Target: thioredoxin 1 from the Pseudomonas syringae group (the sequence may be one domain of it): MSVIVVNDDEFVKALEKKPPFLLAEFSRPGKNTFGEDDYSTRTGKIMDDLALEYDGKVVILRLPMESCEKTVKAYNVESVPTVIFFKQGERLETVTDFHLKFWFKTRLNEWLAQE
Starting template, an antibody Fv with each chain numbered sequentially: VH: QVQLVQSGAEVKKPGASVKVSCKASGYTLTKYYLSWVRQAPGQGLEWMGVILNAGGTSYAQKLQGRVTMTTDTSTSTAYMELRSLRSDDTAVYYCARFTVRGLDVWGQGTTVTVSS VL: DIQMTQSPSSLSASVGDRVTITCRASEDVDDFLSWYQQKPGKAPKLLIYAASNLHTGVPSRFSGSGSGTDFTLTISSLQPEDFATYYCQQFYDGVTFGQGTKLEIK

Folding the sequences together gives this model.
């Protein structure tokens, strides 16, 4: 299953279903001052890969900052990229700044092993 | 300025363990990943694993179960422990700071010799 | 797992030569590709990051190019201090080094 782009209302509905594991990727993709993909864009590519690799195990949602103002305020998201990990609808961890793909895989595999 | 200094050479017998230290200076250890890489005599570089800035670890599959990587933030020191040593673990062991640019700062290396 | 294949495995060249070393990834690694230089008895040193950017203090005769799966390291005019072993490394998914390219004086 691919990453699902959501607005505020769609996010609330998805979270209310209490999937065992959910990642919320807060995004504002763009280019840095050198014309390269910024870290929000690069994180999005990582999330796209993880959604395929963890299909059926982890739900991954993308929340554009400008379309999710209520959620951004509710979770006090101040920067991009930010990824919030949820377990059974409850916030487990908030991750700011750029992290490599194997960082996310390490965390996800640790959680899945506890199930 | 930015520097990684490793503990000295070790000679071990098969079955023993080795713990190599890597002291960081000139930067905050917990703001970056730290990786361990080894190189057997006459061979290429082999990635062993990484300890993340959040404390999680990821190890090379071949070493899973035999290696433990830790940090002590109070001393700015990282450690790599390799257990159940075999003769083919003879290598130079490097720690390196791991960033989005790759391994930008390397320790001087620690030679570990495993012989009977 | 992403395999990195360097070509050639070894190379003999003369001072002043233009040298090209290639690195091929088995899967798309974007620009999460770095090049290292290692001299005997020394730790590797970072040369190129993000496929094409020179690390601080690296001479401008070194350049890198490529993205995705095919990458090239070029030395435009070989100097005596450039005889070493060169490694590429991907870190998009896991960490994998190429097998190395030994550059020797002819």
């Amino acid at each position: 299953m691919s990453v699902i782009v959501v607005n505020d209302d769609e996010f609330v509905k998805a979270l209310e279903k209490k999937p065992p594991f959910l990642l919320a990727e807060f995004s504002r993709p763009g280019k840095n001052t050198f014309g390269e993909d910024d870290y929000s864009t690069r994180t999005g590519k990582i999330m796209d890969d993880l959604a395929l690799e963890y299909d059926g195990k982890v739900v991954i949602l993308r929340l554009p900052m400008e379309s999710c103002e209520k959620t951004v305020k509710a979770y006090n998201v101040e920067s991009v990229p930010t990824v919030i990990f949820f377990k059974q609808g409850e916030r487990l961890e908030t991750v700011t700044d750029f992290h490599l793909k194997f960082w996310f895989k390490t965390r996800l595999n640790e959680w899945l092993a506890q199930e | 300025q930015v520097q990684l200094v490793q503990s000295g050479a070790e000679v071990k017998k098969p079955g023993a363990s080795v713990k190599v230290s890597c002291k960081a200076s000139g930067y905050t250890l917990t703001k970056y990943y730290l990786s361990w890489v080894r190189q057997a005599p006459g061979q290429g570089l082999e990635w062993m694993g990484v300890i993340l800035n959040a404390g999680g670890t990821s190890y090379a599959q071949k070493l899973q179960g035999r290696v433990t990587m830790t940090t002590d933030t109070s001393t700015s020191t990282a450690y790599m422990e390799l257990r159940s040593l075999r003769s083919d673990d003879t290598a130079v062991y490097y720690c390196a700071r791991f960033t989005v640019r790759g391994l930008d700062v390397w320790g001087q290396g620690t030679t570990v010799t495993v012989s009977s | 797992d992403i395999q990195m294949t360097q070509s050639p495995s070894s190379l003999s060249a003369s001072v002043g030569d233009r040298v090209t070393i290639t690195c091929r990834a088995s899967e798309d690694v974007d620009d999460f590709l770095s090049w290292y230089q290692q001299k005997p008895g020394k730790a590797p040193k970072l040369l190129i990051y993000a496929a094409s950017n020179l690390h601080t203090g690296v001479p401008s005769r070194f350049s890198g190019s490529g993205s995705g799966t095919d990458f090239t390291l070029t030395i435009s005019s070989l100097q005596p201090e450039d005889f070493a072993t060169y490694y590429c490394q991907q870190f998009y998914d896991g960490v994998t080094f190429g097998q190395g390219t030994k550059l020797e004086i002819k």
Every structure and every outcome below comes from computation; nothing here was measured in a laboratory.

What happens if Tyr33 of VH, in CDR-H1, becomes the larger tryptophan (Y33W)?
Prediction: the mutation is predicted to be damaging, so the template stays as it is. Tyr33 hydrogen-bonds to target His99 and rests against target Phe102 and Trp103. The model gives no reliable placement for Trp33, so its contacts can't be compared. One possible reason is that tryptophan is bulkier and lacks tyrosine's hydroxyl.

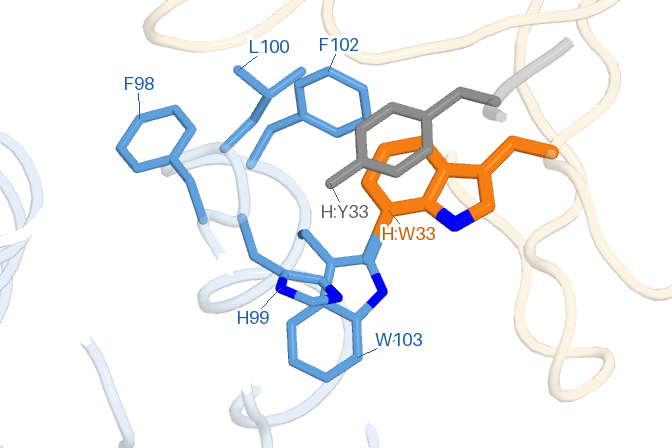
VH Y33W, with the old side chain in gray, the new one in orange and target residues Phe98, His99, Leu100, Phe102 and Trp103 in blue. Each close-up shows one of several predicted models, with close polar atoms joined by dashes; some don't hold up in repeat predictions, and the text doesn't count them.

Leu52 of VH lies in CDR-H2. What if L52G removes its side chain?
Prediction: this candidate is predicted to be damaging, and the template is kept. Leu52 makes nonpolar contact with target Phe102, Trp103 and Thr106. Glycine has no side chain to replace that contact, which probably explains the loss, although the new pose is too uncertain to show it.

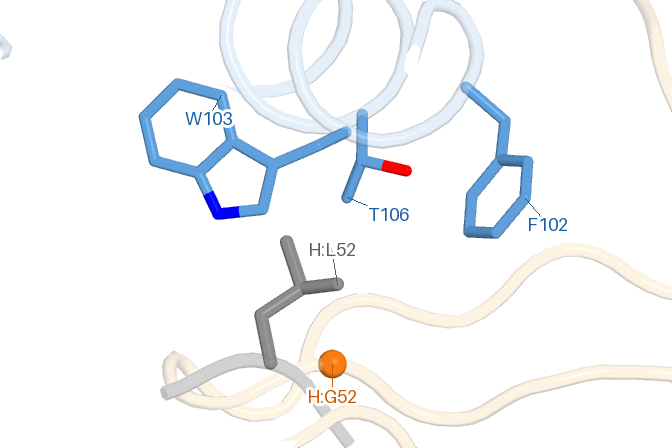
VH L52G beside target residues Phe102, Trp103 and Thr106.

Can the template take two mutations at once, V50P in CDR-H2 of VH and D31S in CDR-L1 of VL?
Prediction: the pair is predicted to be damaging, and neither mutation is carried forward. In the template, VH Val50 touches target Phe102, and VL Asp31 forms a salt bridge with target Arg42. Serine is uncharged and can't keep that salt bridge, a likely contributor. The new pose is unreliable, and the test can't divide the blame between the two.

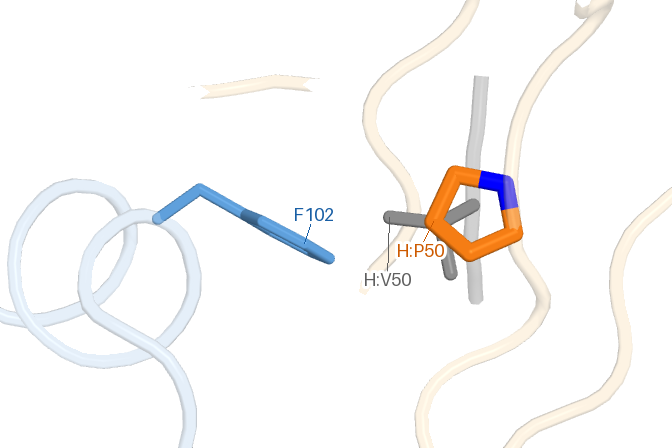
VH V50P beside target Phe102.

What if F98Y in CDR-H3 of VH is combined with G94K in CDR-L3 of VL?
Prediction: the combination is predicted to be severely damaging, so the template is unchanged. VH Phe98 sits against target Leu100 and Phe102, while VL Gly94 only grazes Phe102. F98Y puts a polar hydroxyl on a ring in nonpolar surroundings, and G94K adds a positive charge; either might hurt. With no dependable pose for the candidate, the cause stays open.

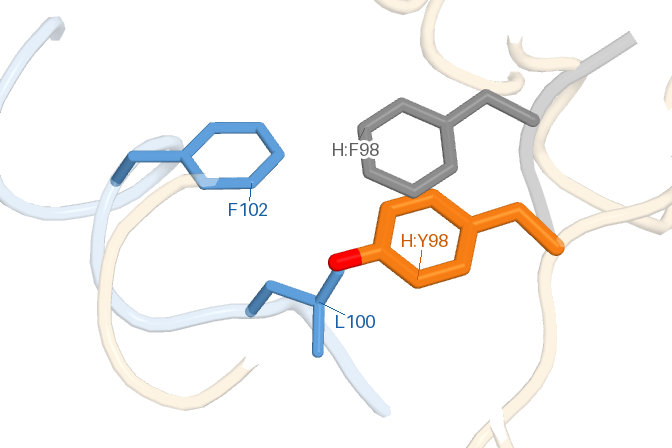
VH F98Y beside target residues Leu100 and Phe102.

Ala54 of VH, in CDR-H2, has only a slight contact with target Trp103. What does the larger, nonpolar side chain of A54I do?
Prediction: the mutation is predicted to be tolerated, with no clear change, and the template stays. Ile54 does reach more of the target, resting against Trp103 and Arg107. The added contact brings no predicted gain, and the contacts alone don't say why.

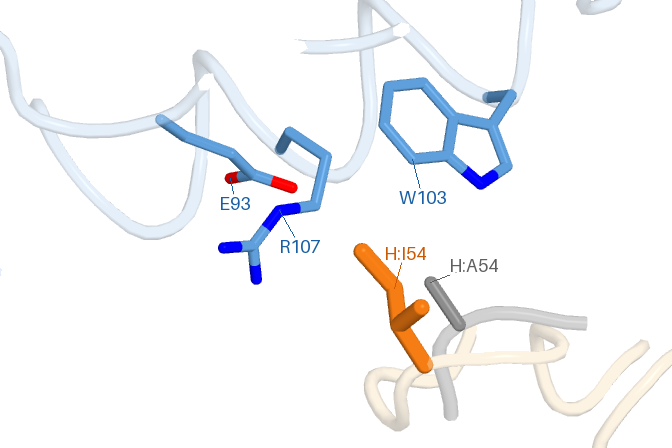
VH A54I beside target residues Glu93, Trp103 and Arg107.

F98Y returns in VH, this time with S58G in CDR-H2. How does this pair fare?
Prediction: it is predicted to be severely damaging, and the template is retained. Ser58 has only a marginal contact with target Thr106, whereas Phe98 covers target Leu100 and Phe102. The added hydroxyl may again suit that nonpolar site poorly, but F98Y has still not been tested alone, and the candidate's pose is not dependable.

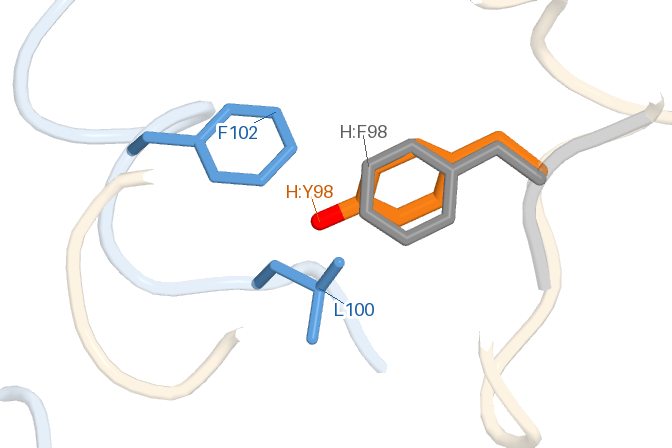
VH F98Y laid onto the earlier design's pose, beside target residues Leu100 and Phe102.

What if two CDR-H2 positions of VH change together, N53E and G56L?
Prediction: the pair is predicted to be advantageous, and both mutations enter the template. Asn53 has slight contact with target His99 and Trp103; Glu53 hydrogen-bonds to both. Gly56 only skims target Glu110, while Leu56 lies against Thr106 and Arg107. The new polar and nonpolar contacts plausibly help together, but their shares are unknown.

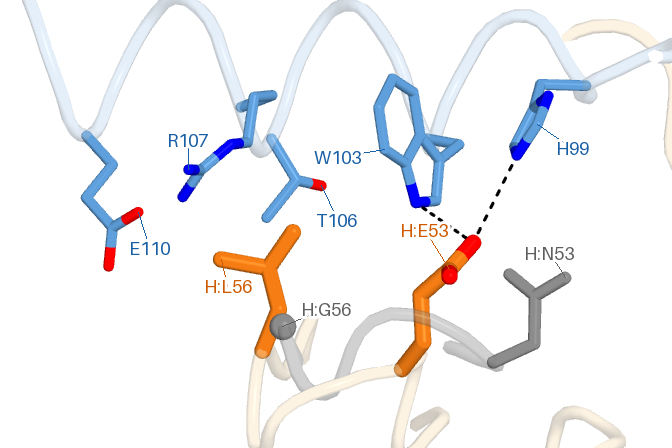
VH N53E and G56L beside target residues His99, Trp103, Thr106, Arg107 and Glu110.

Three mutations now go into the new template: S58G in CDR-H2 of VH, with D30E in CDR-L1 and Y92F in CDR-L3 of VL. What is the outcome?
Prediction: the trio is predicted to be severely damaging, and the template holds. VL Asp30 has a salt bridge with target Lys45, but Glu30 only rests against that lysine. VL Tyr92 hydrogen-bonds to target Asp49 and touches Lys101; Phe92 has no hydroxyl and keeps only contact with Asp49. VH Gly58 makes just a faint contact with Phe102. Lost polar contacts may matter, but no single mutation can be blamed.

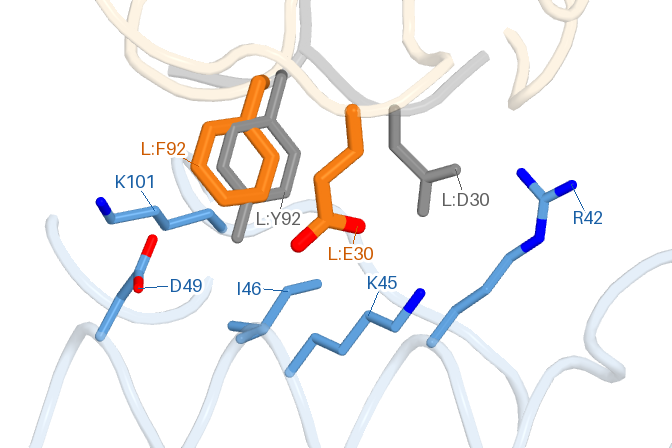
VL D30E and Y92F beside target residues Arg42, Lys45, Ile46, Asp49 and Lys101.

Phe32 of VL, in CDR-L1, rests against target Phe98 and Leu100. What does F32Y, which adds a hydroxyl to the ring, do?
Prediction: the mutation is predicted to be advantageous, and Tyr32 joins the template. It acts alone here, so the gain is its own. Tyr32 touches the same two target residues as before, so the listed contacts don't explain the improvement.

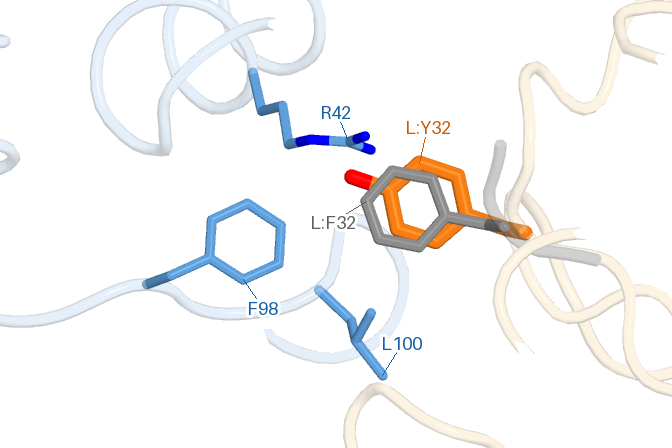
VL F32Y beside target residues Arg42, Phe98 and Leu100.

How does the template respond to Y33V in CDR-H1 of VH together with Y92W and D93P in CDR-L3 of VL?
Prediction: this candidate is predicted to be severely damaging, so none of the three is kept. VH Tyr33 lies on target Trp103, and VL Tyr92 hydrogen-bonds to target Asp49. VL Asp93 has salt bridges with target Lys101 and Lys105, despite sitting near the like-charged Glu53. Proline can't supply that negative charge, one plausible cost among several. The new pose is unreliable.

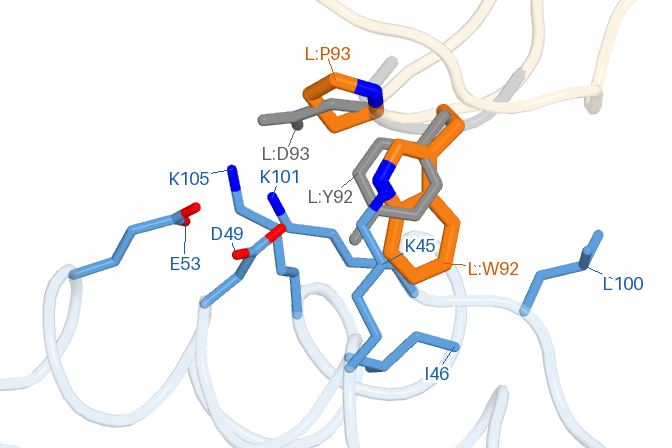
VL Y92W and D93P laid onto the earlier design's pose, beside target residues Lys45, Ile46, Asp49, Glu53, Leu100, Lys101 and Lys105.

What if VH takes Y33N in CDR-H1 while VL takes Y32F in CDR-L1 and F91Y in CDR-L3?
Prediction: the set is predicted to be severely damaging, and the template stands. VH Asn33 keeps only a trace of tyrosine's contact with target Trp103, perhaps because it is small and has no aromatic ring. VL Phe32 still meets target Phe98 and Leu100 and also touches Arg42, and VL Tyr91 stays on Leu100. The contacts point towards position 33 of VH, without proving it.

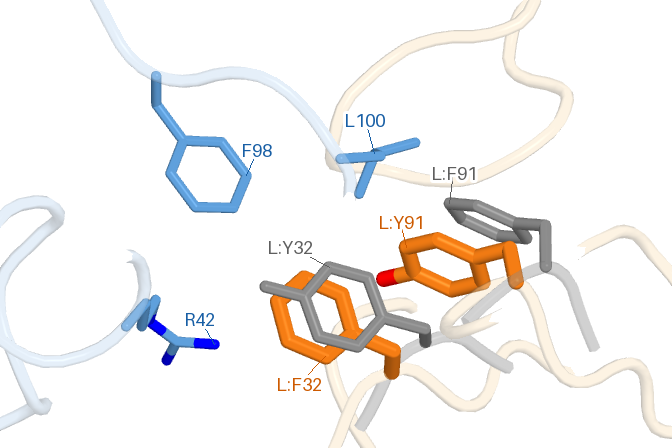
VL Y32F and F91Y beside target residues Arg42, Phe98 and Leu100.

Two leucines are tried next: S58L in CDR-H2 of VH and Y92L in CDR-L3 of VL. Do they suit the template?
Prediction: the pair is predicted to be damaging, and the template is unchanged. VH Leu58 gains nonpolar contact with target Phe102, where Ser58 had little, though VH Val50 loses its own contact there. VL Leu92 still touches target Lys101 but can't make tyrosine's hydrogen bond to Asp49, a likely cost.

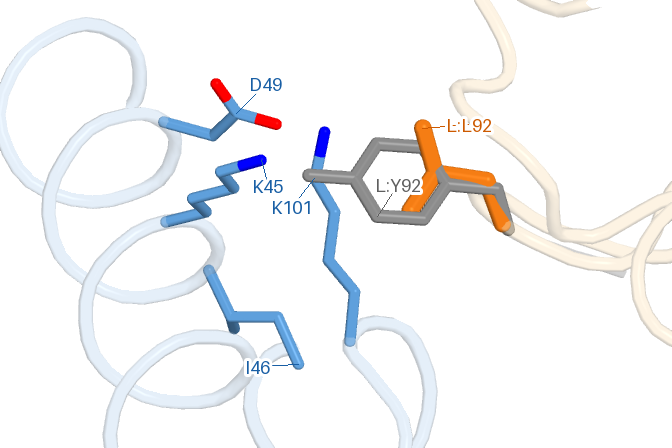
VL Y92L beside target residues Lys45, Ile46, Asp49 and Lys101.

S58L appears again in VH, now with V100L in CDR-H3 and with N53K in CDR-L2 of VL. What follows?
Prediction: the trio is predicted to be advantageous, and all three mutations enter the template. VH Leu58 rests on target Phe102. VH Val100 touches only target Phe98, while the longer Leu100 reaches target Tyr39, Phe98 and Leu100. VL Asn53 has no steady target contact, but Lys53 forms a salt bridge with target Glu36. These gains plausibly outweigh lost contacts from VH Val50 and Phe98, though the benefit can't be divided.

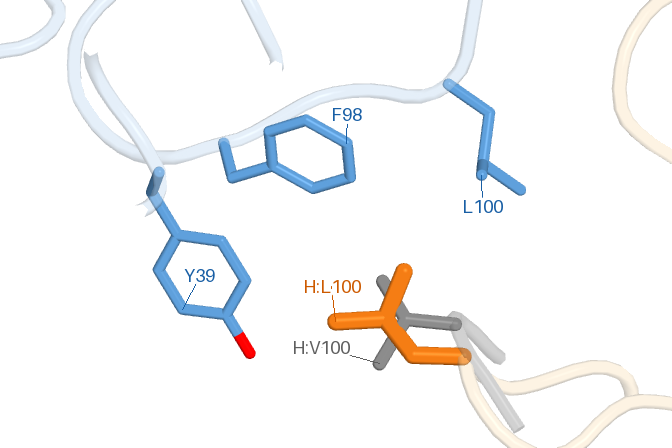
VH V100L beside target residues Tyr39, Phe98 and Leu100.

Can the updated template accept Y33M in CDR-H1 of VH along with Y92L in CDR-L3 of VL?
Prediction: the pair is predicted to be damaging, and the template is kept. VH Met33 touches target Phe102 but gives up Trp103. VL Leu92 loses the hydrogen bond to target Asp49, although it gains contact with Ile46 and backbone hydrogen bonds with Lys101 and Phe102. Neither replacement has tyrosine's aromatic ring and hydroxyl, which may be the shared weakness.

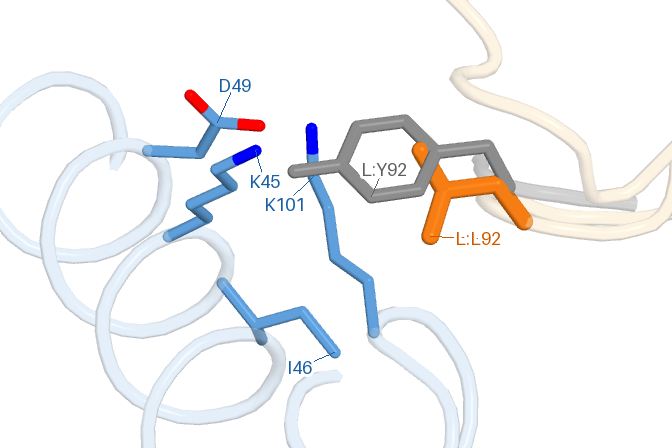
VL Y92L beside target residues Lys45, Ile46, Asp49 and Lys101, in the candidate that also carries VH Y33M.

What if Y92L in VL is accompanied by A54D in CDR-H2 and F98Q in CDR-H3 of VH?
Prediction: this candidate is predicted to be damaging, so the template remains. VH Asp54 gains a salt bridge with target Arg107. VH Gln98, however, has only slight contact with target Phe102, where Phe98 rested firmly, and VL Leu92 again lacks the hydrogen bond to Asp49. The new salt bridge apparently doesn't make up for the other changes.

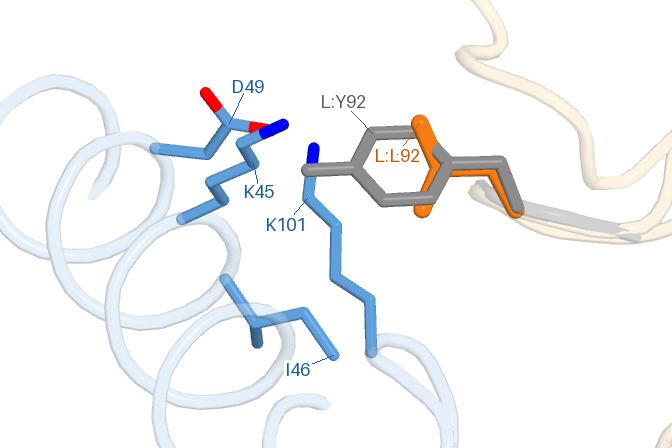
VL Y92L beside target residues Lys45, Ile46, Asp49 and Lys101, in the candidate that also carries VH A54D and F98Q.

And what does Y92L in VL do entirely on its own?
Prediction: it is predicted to be damaging, and the template stays. Leu92 touches target Ile46 and Lys101 and gains backbone hydrogen bonds with Lys101 and Phe102, yet tyrosine's hydrogen bond to Asp49 is gone. With nothing else changed, the loss belongs to this mutation, and the missing polar contact is a reasonable explanation.

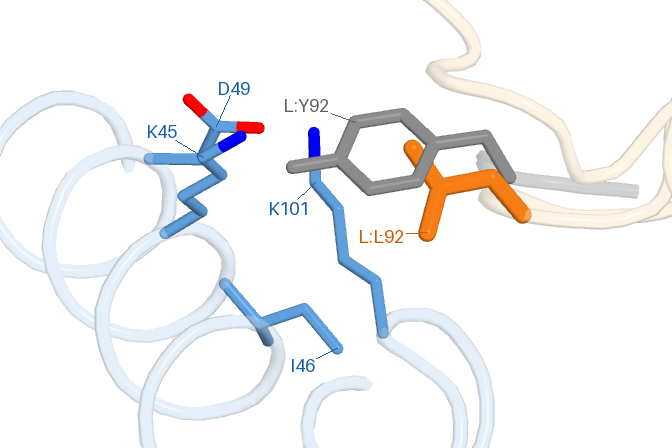
VL Y92L as a single mutation, beside target residues Lys45, Ile46, Asp49 and Lys101.

The best design overall is therefore the template carrying N53E, G56L, S58L and V100L in VH and F32Y and N53K in VL. It is predicted to be far better than the starting design: VH: QVQLVQSGAEVKKPGASVKVSCKASGYTLTKYYLSWVRQAPGQGLEWMGVILEAGLTLYAQKLQGRVTMTTDTSTSTAYMELRSLRSDDTAVYYCARFTLRGLDVWGQGTTVTVSS VL: DIQMTQSPSSLSASVGDRVTITCRASEDVDDYLSWYQQKPGKAPKLLIYAASKLHTGVPSRFSGSGSGTDFTLTISSLQPEDFATYYCQQFYDGVTFGQGTKLEIK

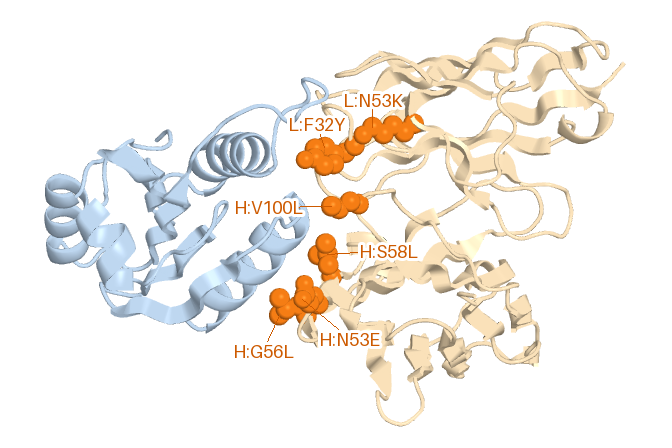
The whole final complex, with the target in pale blue, the binder in pale orange and the side chains that differ from the start as orange spheres.

What does this target want from a binder? The predictions favor a nonpolar, partly aromatic VH surface against target Phe98, Leu100, Phe102 and Trp103. Leucine at VH 52 is well supported, since glycine fails there alone. Tyrosine suits VH 33: tryptophan fails alone, and valine, asparagine and methionine fail in company. Phenylalanine at VH 98 looks worth keeping, but tyrosine and glutamine were tried there only alongside other mutations. Leucines at VH 56, 58 and 100 and glutamate at VH 53 belong to successful combinations, so their separate worth is unproven.

On VL, the predictions favor tyrosine at 32, which helps alone, and tyrosine at 92, where leucine hurts alone and phenylalanine and tryptophan fail in groups. Charges should oppose the target's: aspartates at VL 31 and 93 face basic residues, and lysine at VL 53 faces Glu36, though none was tested singly. It seems wise to avoid trimming the nonpolar contacts or giving up the hydrogen bond to Asp49, and not to assume that extra contact helps, as isoleucine at VH 54 shows.